Engineer: The target is a plastocyanin/azurin family copper-binding protein from Hyphomicrobium: MPKIKLSVVLVGLLQFALTAPTSAGEIARVTINQLAFSPSDIEAKVGDTVEWINGDFIDHTATAKTGEWDVTIVAGHSAQLRLTRAGSFSYFCRVHPNMTGTINVVAN

The starting binder is a nanobody: QVQLQESGGGSVQAGGSLKLSCAASGRTSSTYNMGWFRQAPGQDREFVATIYWSGSTYYADSVKGRFTISRDNAKNTGYLQMNSLKPEDTAVYYCAAAQYLSGSTIRFEHYWGQGTQVTVSS

Co-folded model of the target and the binder:
Amino acid sequence: MPKIKLSVVLVGLLQFALTAPTSAGEIARVTINQLAFSPSDIEAKVGDTVEWINGDFIDHTATAKTGEWDVTIVAGHSAQLRLTRAGSFSYFCRVHPNMTGTINVVAN
Amino acid sequence: QVQLQESGGGSVQAGGSLKLSCAASGRTSSTYNMGWFRQAPGQDREFVATIYWSGSTYYADSVKGRFTISRDNAKNTGYLQMNSLKPEDTAVYYCAAAQYLSGSTIRFEHYWGQGTQVTVSS
Repeated sequence: MPKIKLSVVLVGLLQFALTAPTSAGEIARVTINQLAFSPSDIEAKVGDTVEWINGDFIDHTATAKTGEWDVTIVAGHSAQLRLTRAGSFSYFCRVHPNMTGTINVVAN
Repeated sequence: QVQLQESGGGSVQAGGSLKLSCAASGRTSSTYNMGWFRQAPGQDREFVATIYWSGSTYYADSVKGRFTISRDNAKNTGYLQMNSLKPEDTAVYYCAAAQYLSGSTIRFEHYWGQGTQVTVSS
């Protein structure tokens, strides 16, 4: 069967072309400082991940106004949310309602 | 890389006042924020107040109107003025500093002092 390996290597080259690395989702980073999301407005694609990095001394949340997601970001830590649906999502911190942002998610 | 040293703790009767200081030393590579936390025996560490490099402040509800945080950036020193002290303010008070590190990856560091005892007696 070693000549099937040559066809498998050719299929393996087609397999590498067929199994070539697909683009992984990107990570969009939002920093929390002084009770603010920075940047406050971001654009992303379905499959991307948002990472909030909380450098404040207090806990914050990123809570969708629709209630679709609610992410707690502990002081001194980060938290992530995978974006699974296209749309425009306004969000806020539940403890600090004037602390707001927007994620615009476009289809792939 | 940043060392914090608290001072000004002690004992006082209820209704009294104390002023805490926090001297920062060591390498600073950017602007930094300062904060005060406290821990009573058998309790979790509690946020008290923070002052940002800009001078903006934020307080825990339990201390609003009684405590005032301030800073002197030229001296690398923060202060916590504590007025109208109550027995429930008895705790070890910790100074903290937060510094964001620049680069392609957003990073920060939190630094902590060793704490200073505040005791408020009835």

How does it sit?

Analyst: Structures and outcomes here are all computed, with nothing measured. Numbering is sequential along each chain. Target Phe57 lies against binder Phe37, Phe47, Ala96, Ala98 and His110. CDR2 meets target Gln34, Leu35, Asp56, Ile58 and His96, while CDR3 covers the target around Thr31, Ile53 and Gly55.

Engineer: What about Ala97Val with His110Phe in CDR3? Ala97 grazes target Phe57; His110 also hydrogen-bonds to target Gly55's backbone.

Analyst: A predicted gain makes this the best design so far. Val97 stays marginal, while Phe110 trades the hydrogen bond for packing against target Gly55, Phe57, Ala75 and Gly76. Broader coverage may help, though neither edit is isolated.

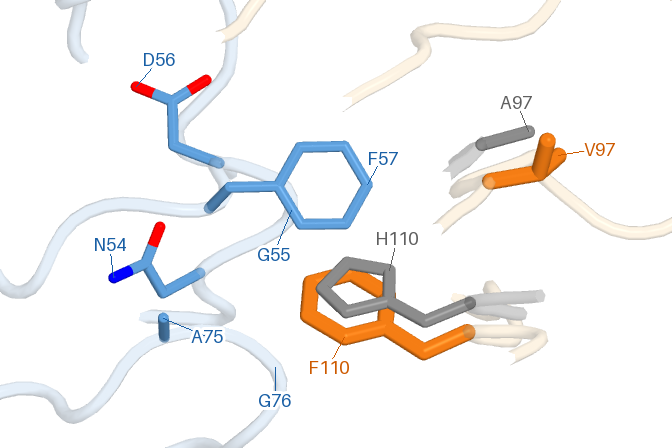
His110Phe and Ala97Val near target Gly55 and Phe57, with old side chains gray, new ones orange and target residues blue. Throughout, dashed lines are the polar contacts of just the one model drawn; the discussion ignores those that don't recur across predictions.

Engineer: Building on that, Phe108Asn? Phe108 rests on target Gly55.

Analyst: It is predicted to diminish binding. Asn108 hardly reaches Gly55, suggesting that a ring covers glycine's exposed backbone better.

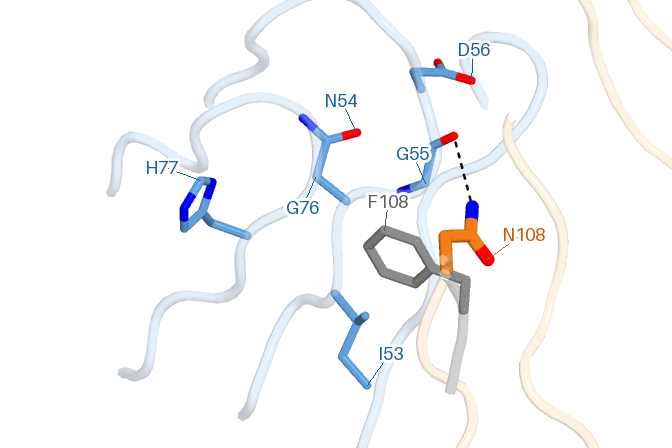
Phe108Asn near target Ile53 and Gly55.

Engineer: Tyr52Phe with Ala98Met? Tyr52 contacts target Gln34, Leu35 and Asp56, hydrogen-bonding to the last; Ala98 touches target Phe57.

Analyst: This mutant is a poorer predicted binder. Phe52 keeps the packing without the bond. Met98 reaches target Gly55, which binder Phe110 loses. Either the missing hydroxyl or crowding could be responsible.

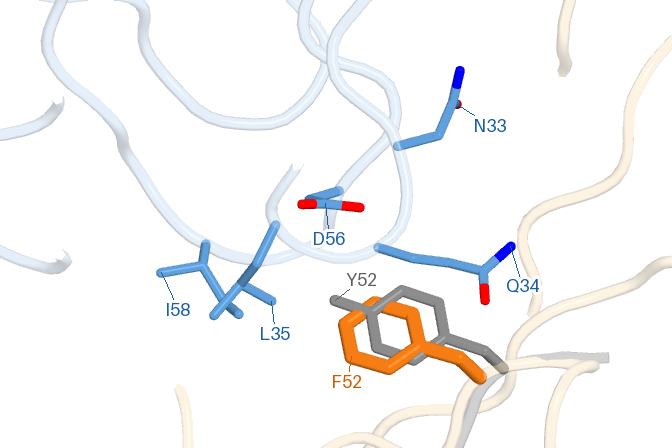
Tyr52Phe near target Gln34, Leu35 and Asp56.

Engineer: And Tyr52Asn alone, at those same contacts?

Analyst: A large predicted loss, with no reliable pose. Asparagine is polar but probably too short to replace the ring.

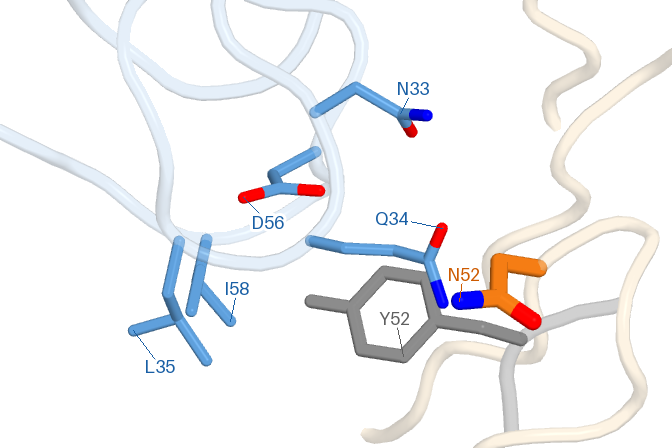
Tyr52Asn near target Gln34 and Asp56.

Engineer: Ile106Ser with Phe110Met? Ile106 touches target Arg29, Thr31 and Ile53; Phe110 spans target Gly55, Phe57, Ala75 and Gly76.

Analyst: They are predicted to be strongly deleterious. Ser106 only brushes target Thr31 and Ile53, and Met110 retains just target Phe57 and Gly76. Thinner packing at both sites is the likely cost.

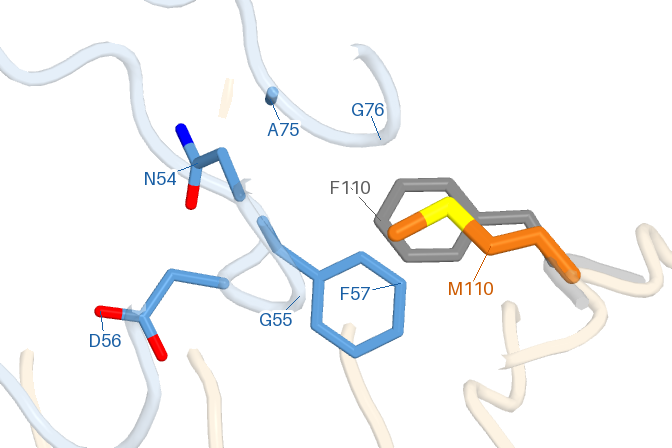
Phe110Met near target Phe57 and Gly76.

Engineer: Tyr58Val with Phe108Ser? Tyr58 lies against target Leu35, Ile58 and His96, hydrogen-bonding to the histidine; Phe108 covers target Gly55.

Analyst: Predicted binding diminishes sharply. Val58 loses target His96 and Ser108 scarcely meets target Gly55, so both replacements seem to lack reach.

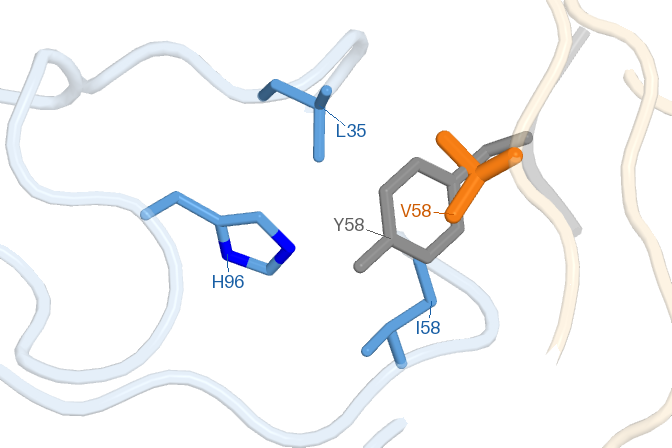
Tyr58Val near target Leu35, Ile58 and His96.

Engineer: Tyr52Asp with Thr105Ile? Tyr52 bonds to target Asp56, and Thr105 skims target Thr31.

Analyst: This is a far poorer predicted binder, with no dependable placement. Aspartate might repel target Asp56, but the edits' effects cannot be separated.

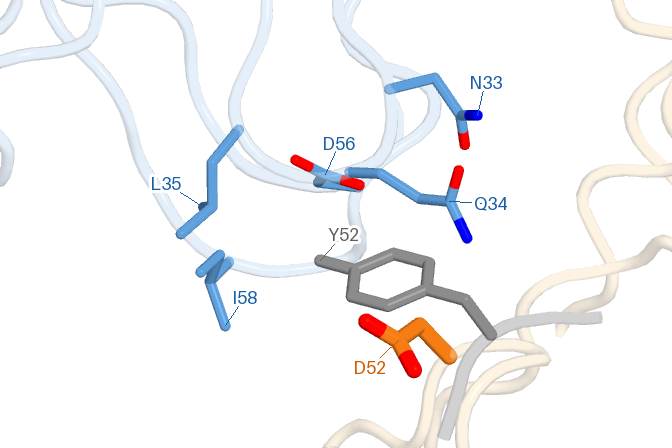
Tyr52Asp near target Gln34 and Asp56.

Engineer: What does Tyr52Ser do to that contact with target Gln34, Leu35 and Asp56?

Analyst: It brings a large predicted loss and an uncertain pose. A hydroxyl apparently isn't enough without the ring that positions it.

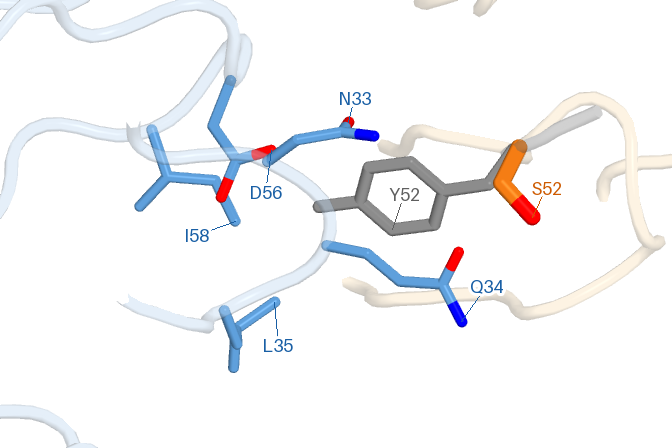
Tyr52Ser laid onto the earlier design's pose, near target Gln34 and Asp56.

Engineer: Tyr52Asp with Ser54Ala? The originals hydrogen-bond to target Asp56 and Gln34, respectively.

Analyst: The pair is predicted to diminish binding greatly. No trustworthy pose emerges, and since both mutants carrying Asp52 fare badly, Ala54's share is unknown.

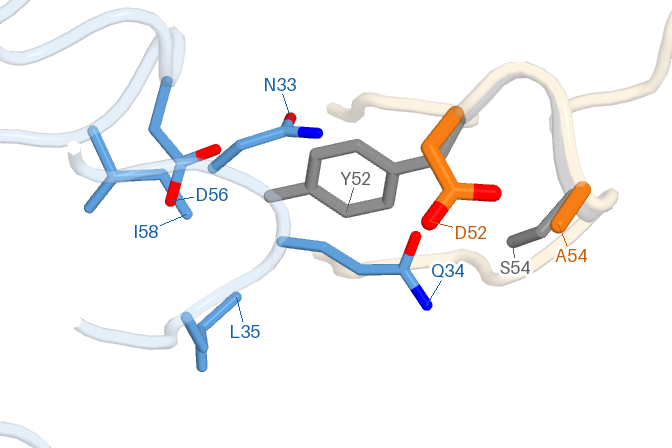
Tyr52Asp and Ser54Ala laid onto the earlier design's pose, near target Gln34 and Asp56.

Engineer: Asn33Tyr in CDR1 with Phe110Gln? Binder Asn33 hydrogen-bonds to the target's own Asn33; Phe110 bridges the target's Phe57 and Gly76 segments.

Analyst: The predicted loss is large. Tyr33 keeps that bond and adds contacts with target Gly55 and Phe57, but Gln110 holds only target Phe57. The additions may not offset the lost ring.

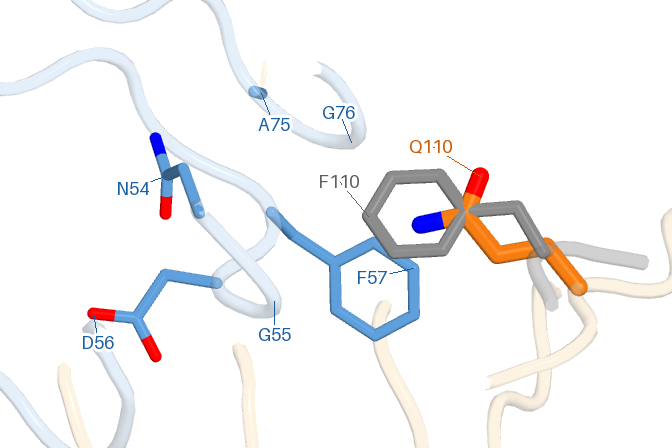
Phe110Gln near target Phe57, Ala75 and Gly76.

Engineer: Ala96Trp with Phe110Ile? Both originals touch target Phe57.

Analyst: This mutant is predicted to be strongly deleterious, and its pose is unresolved. Tryptophan may crowd the space Phe57 occupies, while isoleucine offers no flat face.

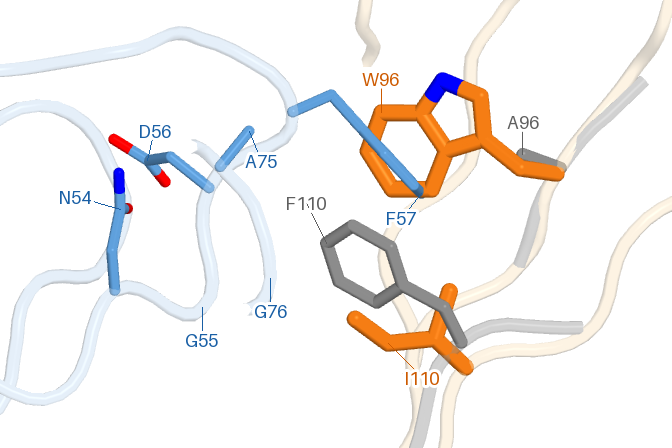
Phe110Ile and Ala96Trp laid onto the earlier design's pose, near target Phe57.

Engineer: Thr50Ile with Phe108Leu? Thr50 in CDR2 grazes target Phe57; Phe108 sits on target Gly55.

Analyst: They make a much poorer predicted binder. Without a credible pose, contacts cannot explain why.

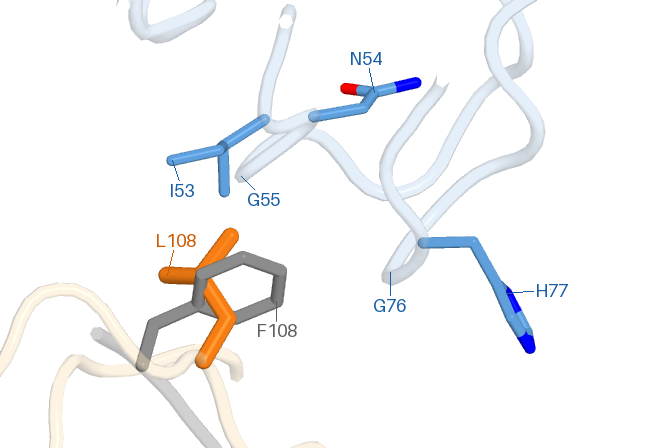
Phe108Leu near target Ile53 and Gly55.

Engineer: Tyr100His with Phe108Met? In the best design so far, Tyr100 only brushes target Thr31 and Asn33, while Phe108 meets target Gly55.

Analyst: A steep predicted loss follows. His100 bonds to target Asn33, both new residues touch target Thr31, and Met108 keeps target Gly55. However, binder Ser54 loses its bond to target Gln34, and binder Ile106 leaves target Thr31. Local additions may come at the expense of fit elsewhere.

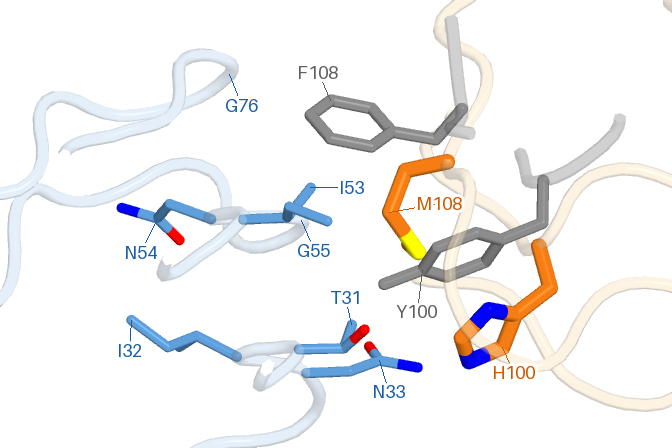
Phe108Met and Tyr100His near target Thr31, Asn33 and Gly55.

Engineer: Ile106Leu with Phe110Ala? Ile106 lies on the target's strands at Arg29, Thr31 and Ile53, and Phe110 beside target Phe57.

Analyst: They are predicted to diminish binding severely, leaving no convincing pose. Alanine presumably cannot fill the ring's space, though leucine may contribute.

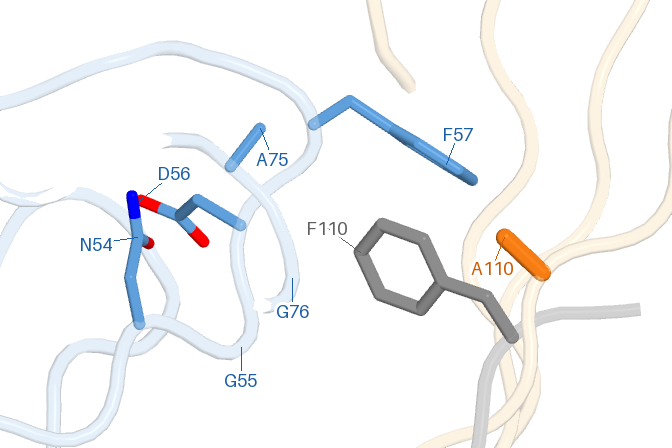
Phe110Ala near target Phe57 and Gly76.

Engineer: Tyr100Gln with Phe110Gln? Tyr100 skims target Thr31 and Asn33; Phe110 covers target Gly55, Phe57, Ala75 and Gly76.

Analyst: The result is a far poorer predicted binder. Gln100 grazes target Asn33, and Gln110 keeps only target Phe57. CDR2 also loses hydrogen bonds to target Gln34 and His96, suggesting that the disturbance spreads across the interface.

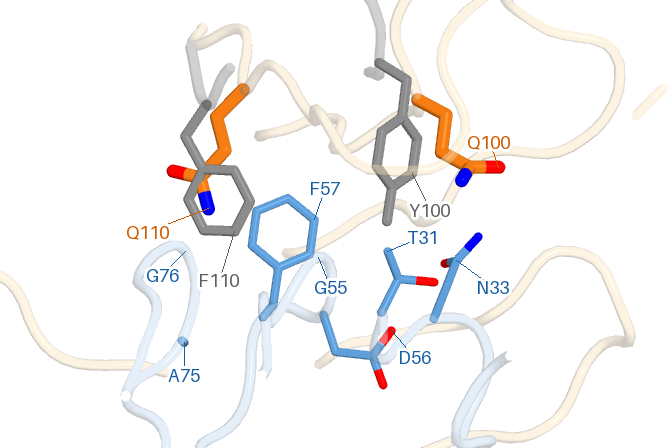
Phe110Gln and Tyr100Gln near target Asn33 and Phe57.

Engineer: Ile106Pro, where isoleucine touches target Arg29, Thr31 and Ile53?

Analyst: It is predicted to boost binding and joins the best design so far. Pro106 keeps only target Arg29, but binder Thr105 now meets that arginine, and binder Phe108 reaches target Thr31. Proline restricts the backbone and may hold CDR3 in a favorable shape.

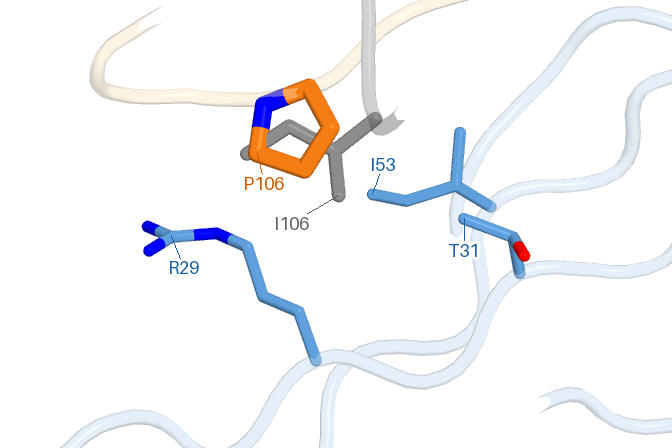
Ile106Pro near target Arg29, Thr31 and Ile53.

Engineer: From there, Ala98Arg with Tyr100Leu? Ala98 contacts target Phe57; Tyr100 grazes target Thr31.

Analyst: That is a predicted loss. Arg98 hydrogen-bonds to target Asn33 and Gly55's backbone and keeps target Phe57, while Leu100 has no lasting contact. Burying a bulky, charged residue may cost more than its bonds return, or the tyrosine may be missed.

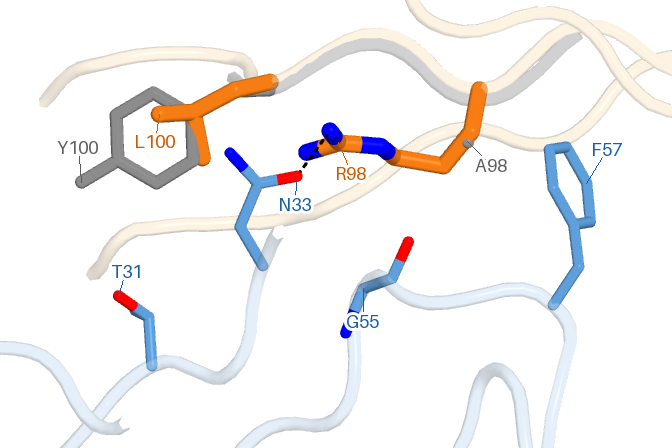
Ala98Arg and Tyr100Leu near target Asn33, Gly55 and Phe57.

Engineer: Thr28Leu with Phe108Tyr? Thr28 in CDR1 has no consistent target contact; Phe108 now touches target Thr31, Ile53 and Gly55.

Analyst: The pair is predicted to be beneficial, and both are kept. Leu28 stays off the interface, and Tyr108 covers target Ile53 and Gly55. Binder Ser56 and Phe110 pick up target Gln34 and Ala75, respectively, while binder Thr105 leaves target Arg29. Retaining a ring may permit a better overall fit, but neither edit can take sole credit.

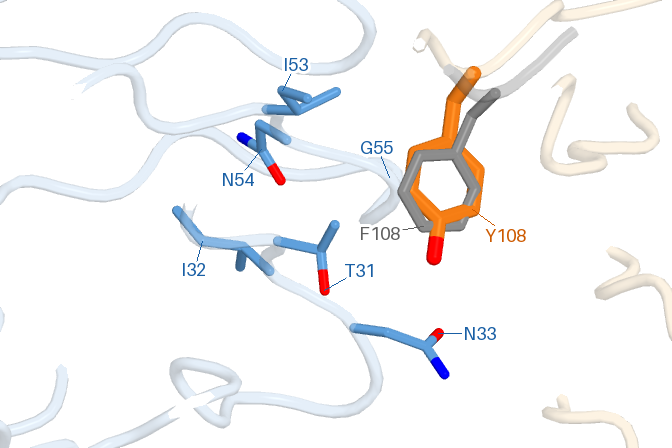
Phe108Tyr near target Thr31, Ile53 and Gly55.

Engineer: Ser104Met with Phe110Tyr? Ser104 brushes target Arg29; Phe110 lies against target Gly55, Phe57, Ala75 and Gly76.

Analyst: Against the best design so far, the predicted loss is large. Met104 remains peripheral. Tyr110 hydrogen-bonds to the backbone of target Asn54, Gly55, Asp56 and Gly76, but loses target Ala75. Those bonds may not repay stripping water from the hydroxyl, although methionine could also matter.

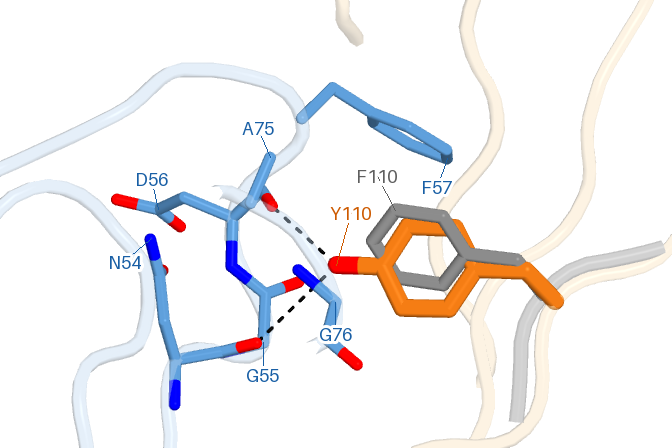
Phe110Tyr near target Asn54, Gly55, Asp56 and Gly76.

Engineer: Which design comes out best overall?

Analyst: The one carrying Thr28Leu, Ala97Val, Ile106Pro, Phe108Tyr and His110Phe. It is a far better predicted binder than the start, with a confidently modelled interface: QVQLQESGGGSVQAGGSLKLSCAASGRLSSTYNMGWFRQAPGQDREFVATIYWSGSTYYADSVKGRFTISRDNAKNTGYLQMNSLKPEDTAVYYCAVAQYLSGSTPRYEFYWGQGTQVTVSS

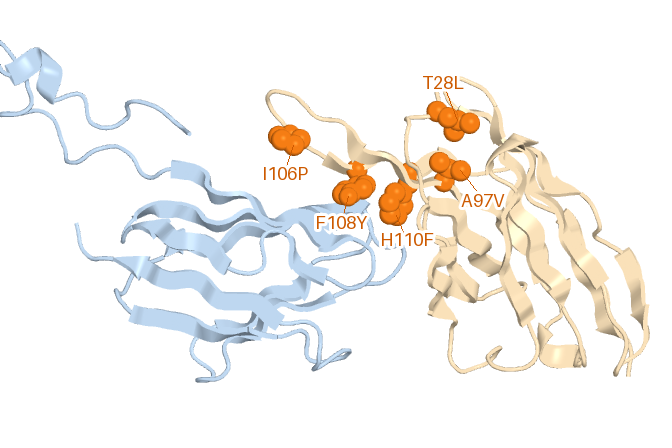
The final complex, with the target pale blue, the binder pale orange and side chains that differ from the start as orange spheres.

Engineer: So what does this target want from a binder?

Analyst: The predictions favor a nonpolar pocket for target Phe57, formed by binder Phe37, Phe47 and Phe110 with small alanines at 96 and 98. In CDR2, they favor Tyr52 and Tyr58, which combine ring packing with hydrogen bonds to target Asp56 and His96, alongside Ser54 bonding to target Gln34. In CDR3, they favor proline at 106 and an aromatic ring at 108 over target Ile53 and Gly55.

They argue against short polar residues at binder positions 52 and 108. Enlarging binder 96 or 98 and replacing Phe110 also look unfavorable, though that evidence comes from paired edits. Extra hydrogen bonds alone are a poor guide, since several mutants add them and still show a predicted loss.